# Fitting a minibinder to an SCP-like protein

The surface this binder covers, on an SCP-like protein from Oesophagostomum dentatum, is formed by a helix near the N-terminus, a helix from the middle of the chain, and nearby loops that include the C-terminal tail.

Target sequence: MTAGISRSLLAIGTAKNGGTGQMCETSINMPTLVYDCELEKAAYERAKLCENFADNTTHIFHENRWKYIRSLDDEFELIANRVTQRWWSELDKSAGIPQPENIYTTGLNINSFAKIASDLTIRLGCGIYKCTDMVNVVCHYETALEEGRRLYITGPKCQKCAKTCAVGLCPTVAEGVHV

The 73-residue starting minibinder: QEELVYYYGGILIFQTKNKNYFILVFLSGFKVKISREDLEELQKFFKPKFKKVKNPEAVKKFKEIREALSKVQ

Computed backbone of the complex, before any changes:
């Protein structure tokens, strides 16, 4: 899964800030994401709902979801990578987020990206289920991100973890496999 | 005259002519230019199995696949 690479690239200042003509500012404390099996299990149960899965329920558990219809026989790993990279690409298609304030609002049209990118997000887990006419992709996030909060705190990269920083990411105390 | 040198997770990694930079091309079409030092650190930290490109035909096939994937949702 490439979500961790994307967060690293954001934190070190290599991601363009939508249509602003500027790069996103670096992050002082971007935690390394940890993959969580309980979030995955919950996401999988959501994915199994298939067509009974209403779009207006995406906010109930800090959830991203996608109905993948390109090719139902694609490998699940390819599907997961394509979908998560599409969620991330919301930033590139957006007008950008005003920095350095960096306040997240749903009107910025980066809602799926924001769940992946926020320094308030520390865990994720994803479930994929092949339905009749689509492959349902659901990711759940452990995050305190909400409208009105900073997406991430900008400043010198790794300022809060200078000795343990790797690729713009700060270590997390959460157990598990980092992504 | 960028050269495709690695791939992983649908990300294609091209080396620039001067060999000091790399261009990462995502399945979405998103592109990032990074230094050699940053790429080396990414490889070390994520321990991704960046696969070396060994075959010119594979290069052509990856380009065609990426382009097809970026055009369809």
């Amino acid at each position: 899964m490439t979500a961790g690479i994307s967060r690293s690239l954001l934190a070190i200042g290599t991601a363009k800030n939508g249509g602003t003509g500027q790069m996103c500012e670096t992050s002082i404390n971007m935690p390394t994401l940890v993959y969580d099996c309980e979030l995955e299990k919950a996401a999988y149960e959501r994915a199994k709902l298939c067509e009974n899965f209403a779009d207006n329920t995406t906010h109930i558990f800090h959830e991203n979801r996608w109905k993948y219809i390109r090719s139902l026989d694609d490998e699940f790993e390819l599907i997961a990578n394509r979908v998560t990279q599409r969620w991330w690409s919301e930033l590139d298609k957006s007008a950008g987020i005003p920095q350095p304030e960096n306040i997240y609002t749903t009107g910025l049209n980066i809602n799926s990206f924001a769940k992946i990118a926020s320094d308030l997000t520390i865990r994720l887990g994803c479930g994929i289920y092949k339905c009749t006419d689509m492959v349902n992709v659901v990711c759940h996030y452990e995050t305190a991100l909400e409208e009105g909060r900073r997406l991430y705190i900008t400043g010198p990269k790794c300022q809060k973890c200078a000795k343990t920083c790797a690729v713009g990411l700060c270590p997390t105390v959460a157990e598990g496999v980092h992504v | 005259q960028e050269e495709l040198v690695y791939y992983y997770g649908g990300i294609l990694i091209f080396q620039t002519k001067n060999k000091n930079y790399f261009i990462l091309v995502f399945l979405s079409g998103f592109k990032v230019k990074i230094s050699r030092e940053d790429l080396e650190e990414l490889q070390k930290f994520f321990k991704p199995k960046f696969k070396k490109v060994k075959n010119p035909e594979a290069v052509k096939k990856f380009k065609e696949i990426r382009e097809a994937l970026s055009k369809v949702q």

Nothing here was measured: the structures are predictions, and every binding outcome is inferred from them. Each mutant carries one substitution in the binder and is compared with the baseline, the best design so far.

## Helix 1 and the loop that follows

Problem: Binder Lys49 lies in a loop and has no lasting contact with the target. What does K49Q do?

Solution: The mutant ranks worse. Gln49 finds no steady partner either, although binder Gly9 gains a backbone hydrogen bond to target Asn81. The contacts do not explain the decline.

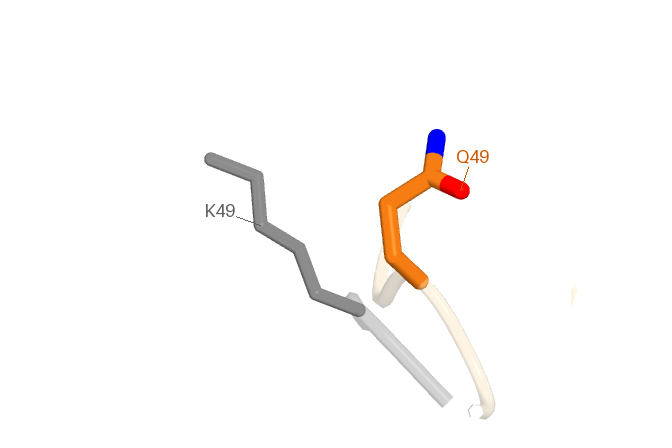
K49Q, with the old side chain gray and the new one orange; target residues, otherwise blue, are too distant to appear. Dashes in these pictures mark polar contacts in a single prediction; the text follows the consensus of the predictions, so the two can differ.

Problem: Neighboring Phe50 also lacks a steady target contact. How does adding a hydroxyl through F50Y fare?

Solution: Predicted binding is greatly reduced. Tyr50 stays unengaged, and despite new contacts elsewhere, the binder loses Gly9's hydrogen bond to target Gln85 and Ile11's contact with target Thr2. The hydroxyl may shift how the binder sits.

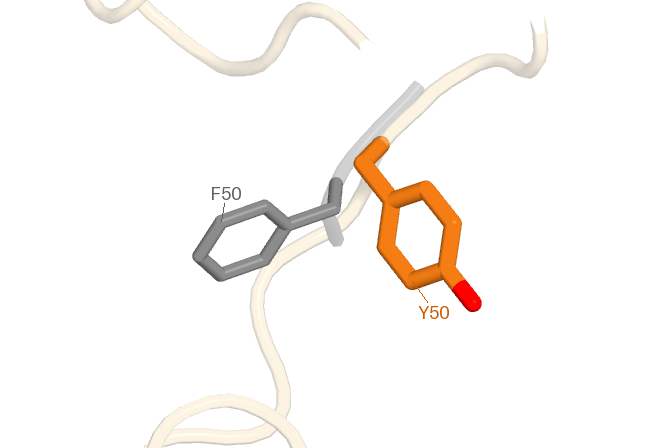
F50Y, with no target residue near enough to draw.

Problem: Phe45, in binder helix 1, rests against target Thr32, Ala166, Val167, Leu169 and His178. What follows from F45L?

Solution: The calculation disfavors it. Leu45 only grazes target Leu169 and His178, which suggests that leucine is too small to span this largely nonpolar patch.

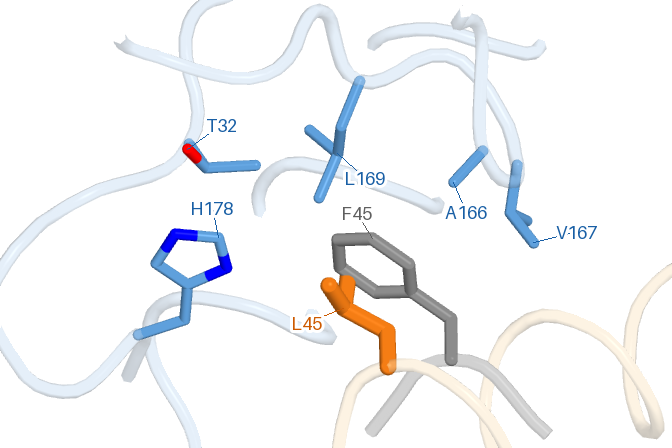
F45L beside target Thr32, Ala166, Val167, Leu169 and His178.

## The strands and the binder's tail

Problem: Ile34, on binder strand 4, leans on target Thr14. What happens with I34T, which keeps the branching but adds polarity?

Solution: It ranks far worse, and the binder cannot be placed reliably on the target. Isoleucine's nonpolar bulk may support the contact, the binder's own fold, or both.

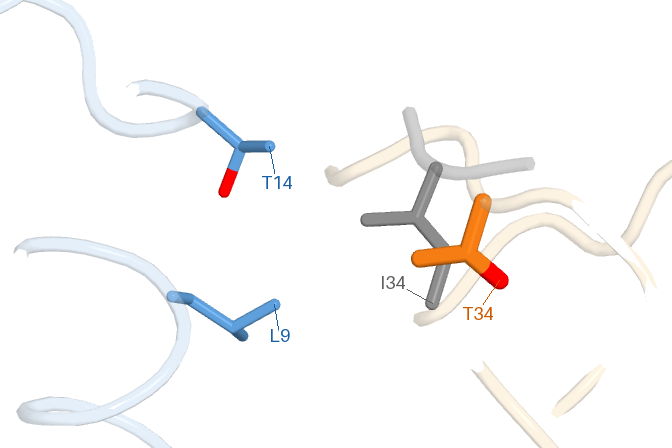
I34T with target Leu9 and Thr14.

Problem: What if I34S puts a still smaller serine in place of the isoleucine touching target Thr14?

Solution: This is predicted to destabilize the complex severely, and again no dependable arrangement emerges. Both results point to a need for a larger, hydrophobic side chain.

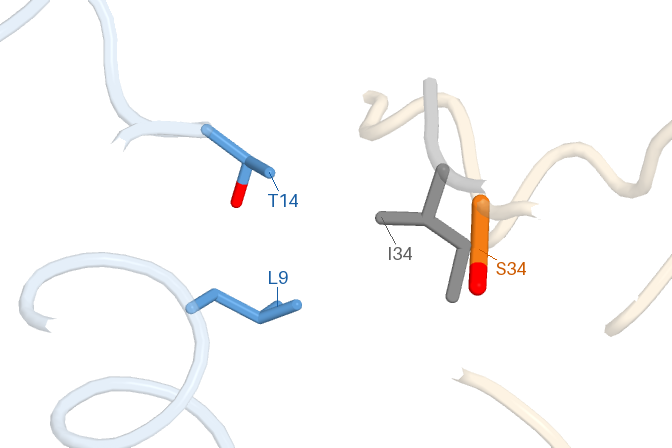
I34S with target Leu9 and Thr14.

Problem: Lys33, on the same strand, only brushes target Thr14. What comes of exchanging its charge for a ring in K33F?

Solution: Predicted binding is reduced. Phe33 engages Thr14 no better, while contacts shift elsewhere, with binder Leu27 leaving target Asn81. The ring probably finds little target surface to bury itself against.

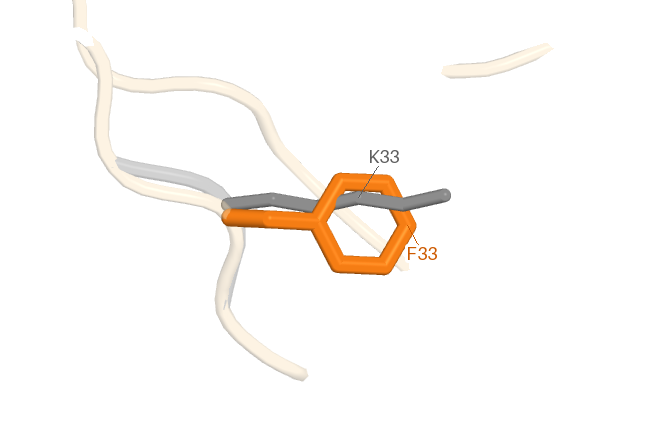
K33F, with no target residue within drawing range.

Problem: Tyr7, on binder strand 1, has no persistent target partner. How does the flexible methionine of Y7M compare?

Solution: The mutant ranks better and becomes the baseline. Met7 makes no steady target contact either, so the interface offers no explanation; an effect within the binder is possible.

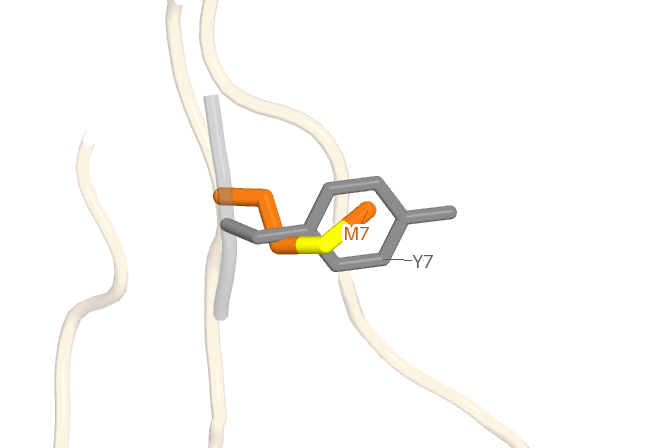
Y7M, with no target residue close enough to show.

Problem: In this baseline, the binder's terminal Gln73 has no stable hold on the target. Does shortening it with Q73N matter?

Solution: The substitution is predicted to be about neutral and is not kept. Asn73 merely skims target Arg86 and Lys93, as might be expected of a mobile chain end.

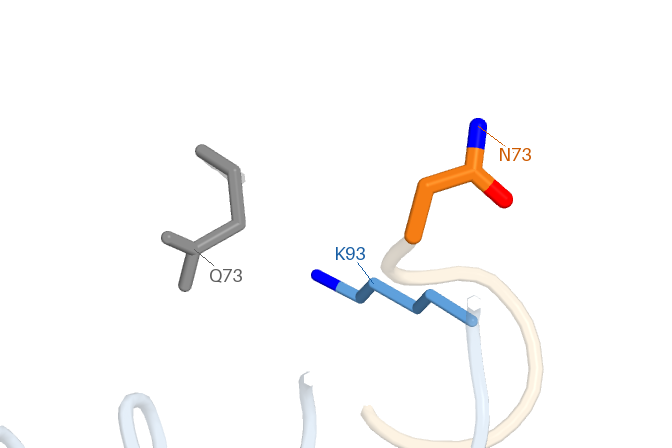
Q73N near target Lys93, with the old binder superimposed on the new pose.

## Contacts with the target's loops and helices

Problem: With Met7 in place, binder Phe45 touches target Thr32, Ala166, Leu169 and His178. How does F45L fare in this setting?

Solution: It is strongly disfavored by the calculation. Leu45 retains only target Leu169, and binder Phe30 and Ile34 lose contacts too. The broad ring seems to help seat strand 4 as well as cover its own patch.

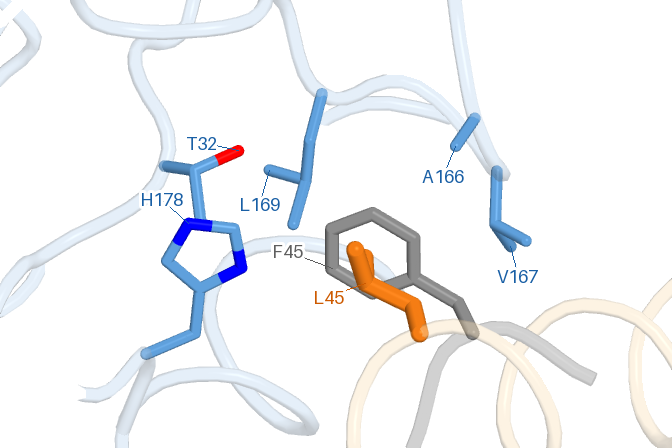
F45L in the Met7 design, with target Thr32, Ala166, Val167, Leu169 and His178.

Problem: Phe30, on binder strand 4, lies against target Trp88 and Asp92. What is the effect of F30I?

Solution: Predicted binding is improved, and Ile30 joins Met7 in the baseline. Ile30 meets target Ser89 and Asp92, while binder Ile11 gains a contact with target Ile5. A compact, branched side chain may let the sheet settle more closely onto the target.

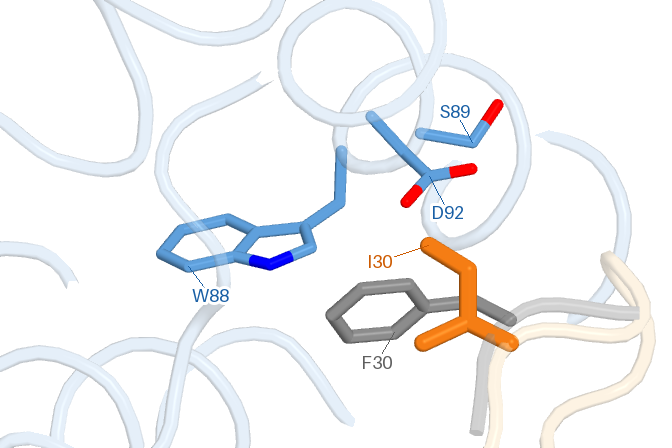
F30I with target Trp88, Ser89 and Asp92.

Problem: Binder loop residue Ser28 makes glancing contact with target Gln85 and Ser89. What does the longer, charged side chain of S28E bring?

Solution: The mutant ranks far worse. Glu28 presses against target Gln85, Arg86 and Ser89, but binder Tyr8 and Ile11 lose target Thr2, and Ile11 also loses target Ile5. Despite the nearby positive charge, making room for glutamate may tilt the sheet.

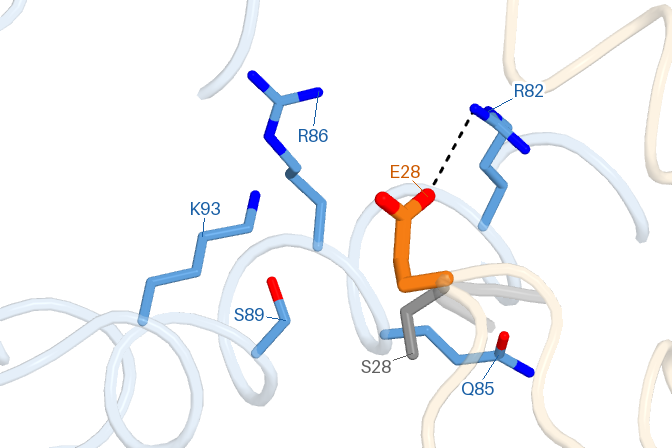
S28E among target Arg82, Gln85, Arg86, Ser89 and Lys93.

Problem: Phe46, just past binder helix 1, covers target Gly4, Ile5 and Ser8. How does the polar substitution F46N rank?

Solution: It ranks worse. Asn46 keeps just a faint contact with target Ile5, and new contacts from binder Leu42 and Gln73 evidently do not compensate. A flat ring probably suits the helix surface left open by glycine better than a small amide does.

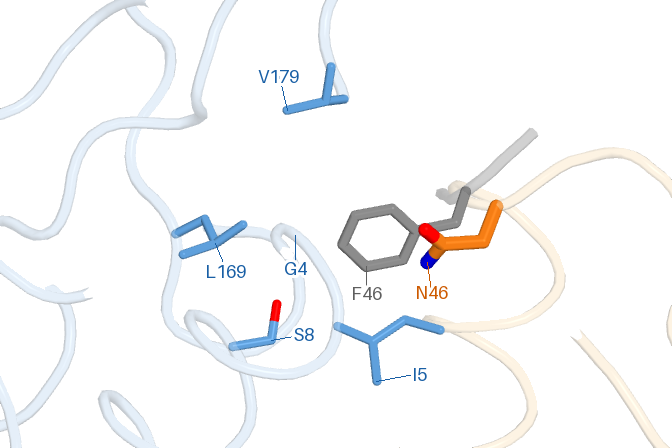
F46N with target Gly4, Ile5, Ser8, Leu169 and Val179.

## The hairpin of strands 3 and 4

Problem: Leu24, on binder strand 3, lightly touches target Leu9. What happens when L24K introduces a charge?

Solution: The substitution is predicted to be highly deleterious, leaving no trustworthy model of the complex. Lysine may bury a charge in nonpolar surroundings, either at the interface or within the binder.

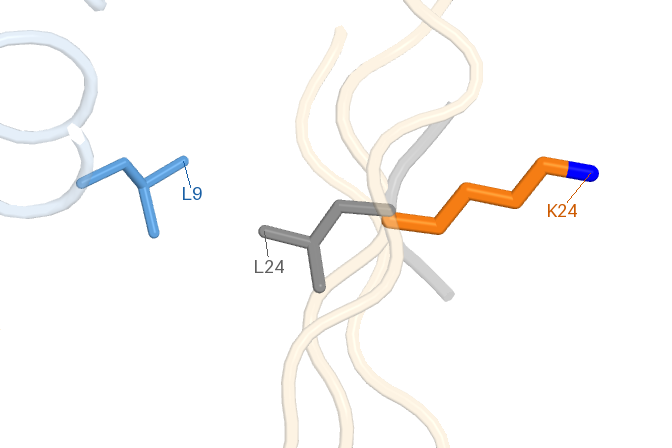
L24K near target Leu9.

Problem: Binder loop residue Leu27 nestles against target Leu78, Asn81, Arg82 and Gln85, with a backbone hydrogen bond to Gln85. What does L27H change?

Solution: Predicted binding is essentially unchanged, and Leu27 stays. His27 packs against target Arg82 alone but preserves the hydrogen bond, which may matter more here than the extent of side-chain contact.

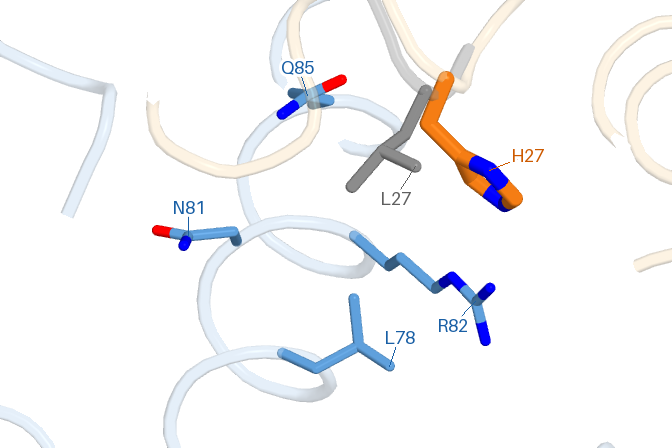
L27H with target Leu78, Asn81, Arg82 and Gln85.

Problem: Binder Ile30 sits on target Ser89 and Asp92. Where does I30Y lead?

Solution: It is predicted to destabilize the complex. Tyr30 touches target Trp88 and Asp92, as phenylalanine does, and binder Ile11 loses target Ile5. This reversal supports the idea that an aromatic ring here hinders the sheet's fit.

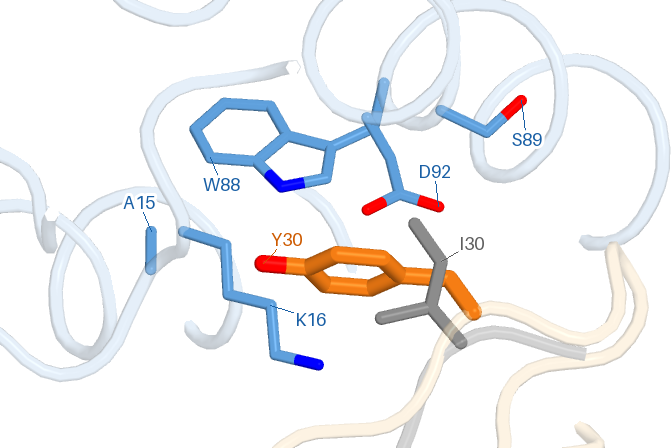
I30Y with target Ala15, Lys16, Trp88, Ser89 and Asp92.

Problem: Phe26, on binder strand 3, contacts target Leu9 and Gln85. How does the smaller, branched side chain of F26V perform?

Solution: Predicted binding drops sharply, and no reliable docking is found. Valine is hydrophobic but probably too short to bridge the two target helices.

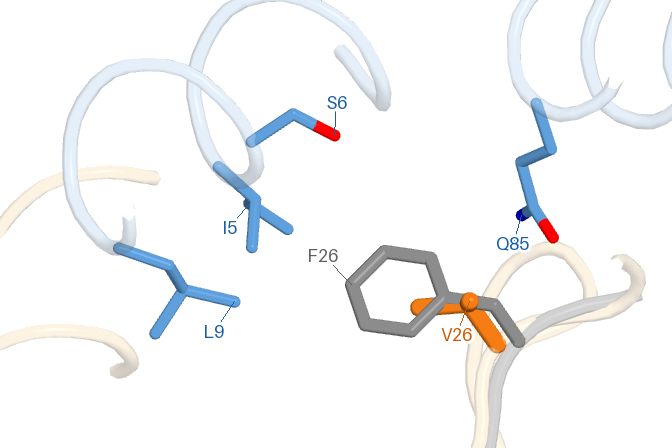
F26V with target Ile5, Ser6, Leu9 and Gln85.

## The interface as a whole

The best design carries Y7M and F30I. It ranks better than the starting minibinder, and its interface is predicted with confidence.

Final sequence: QEELVYMYGGILIFQTKNKNYFILVFLSGIKVKISREDLEELQKFFKPKFKKVKNPEAVKKFKEIREALSKVQ

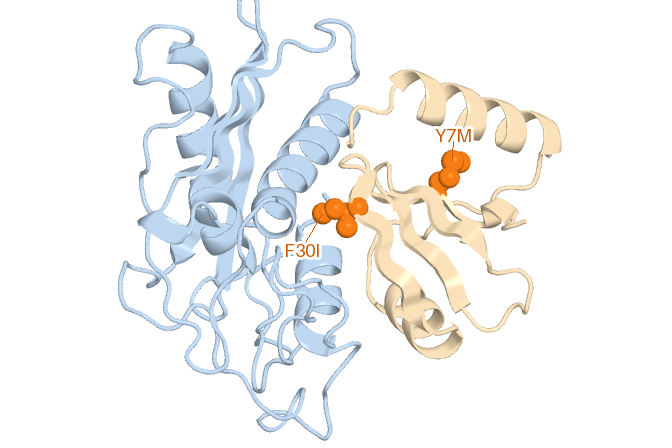
The final complex, with the target pale blue, the binder pale orange, and the side chains changed by Y7M and F30I as orange spheres.

The predictions favor a binder that presents a broad hydrophobic face. Phenylalanine is preferred to the smaller replacements tried at three positions: Phe26 between target Leu9 and Gln85, Phe45 against target Thr32, Ala166 and Leu169, and Phe46 over target Gly4, Ile5 and Ser8. Aliphatic side chains are favored at binder Leu24, at Ile34 beside target Thr14, and at Ile30 beside target Ser89 and Asp92.

Modelled hydrogen bonds complete the interface, running from the backbones of binder Gly9 and Leu27 to target Gln85, and from binder Glu41 to the backbone of target Val167. Position 27 accepts histidine as well as leucine. Residues with little direct contact also count, with the calculation preferring binder Met7, Lys33, Lys49 and Phe50 to the alternatives tried.

The predictions argue against small polar residues at binder positions 34 and 46, lysine at 24, glutamate at 28, an aromatic ring at 30, and shrinking the rings at 26 and 45.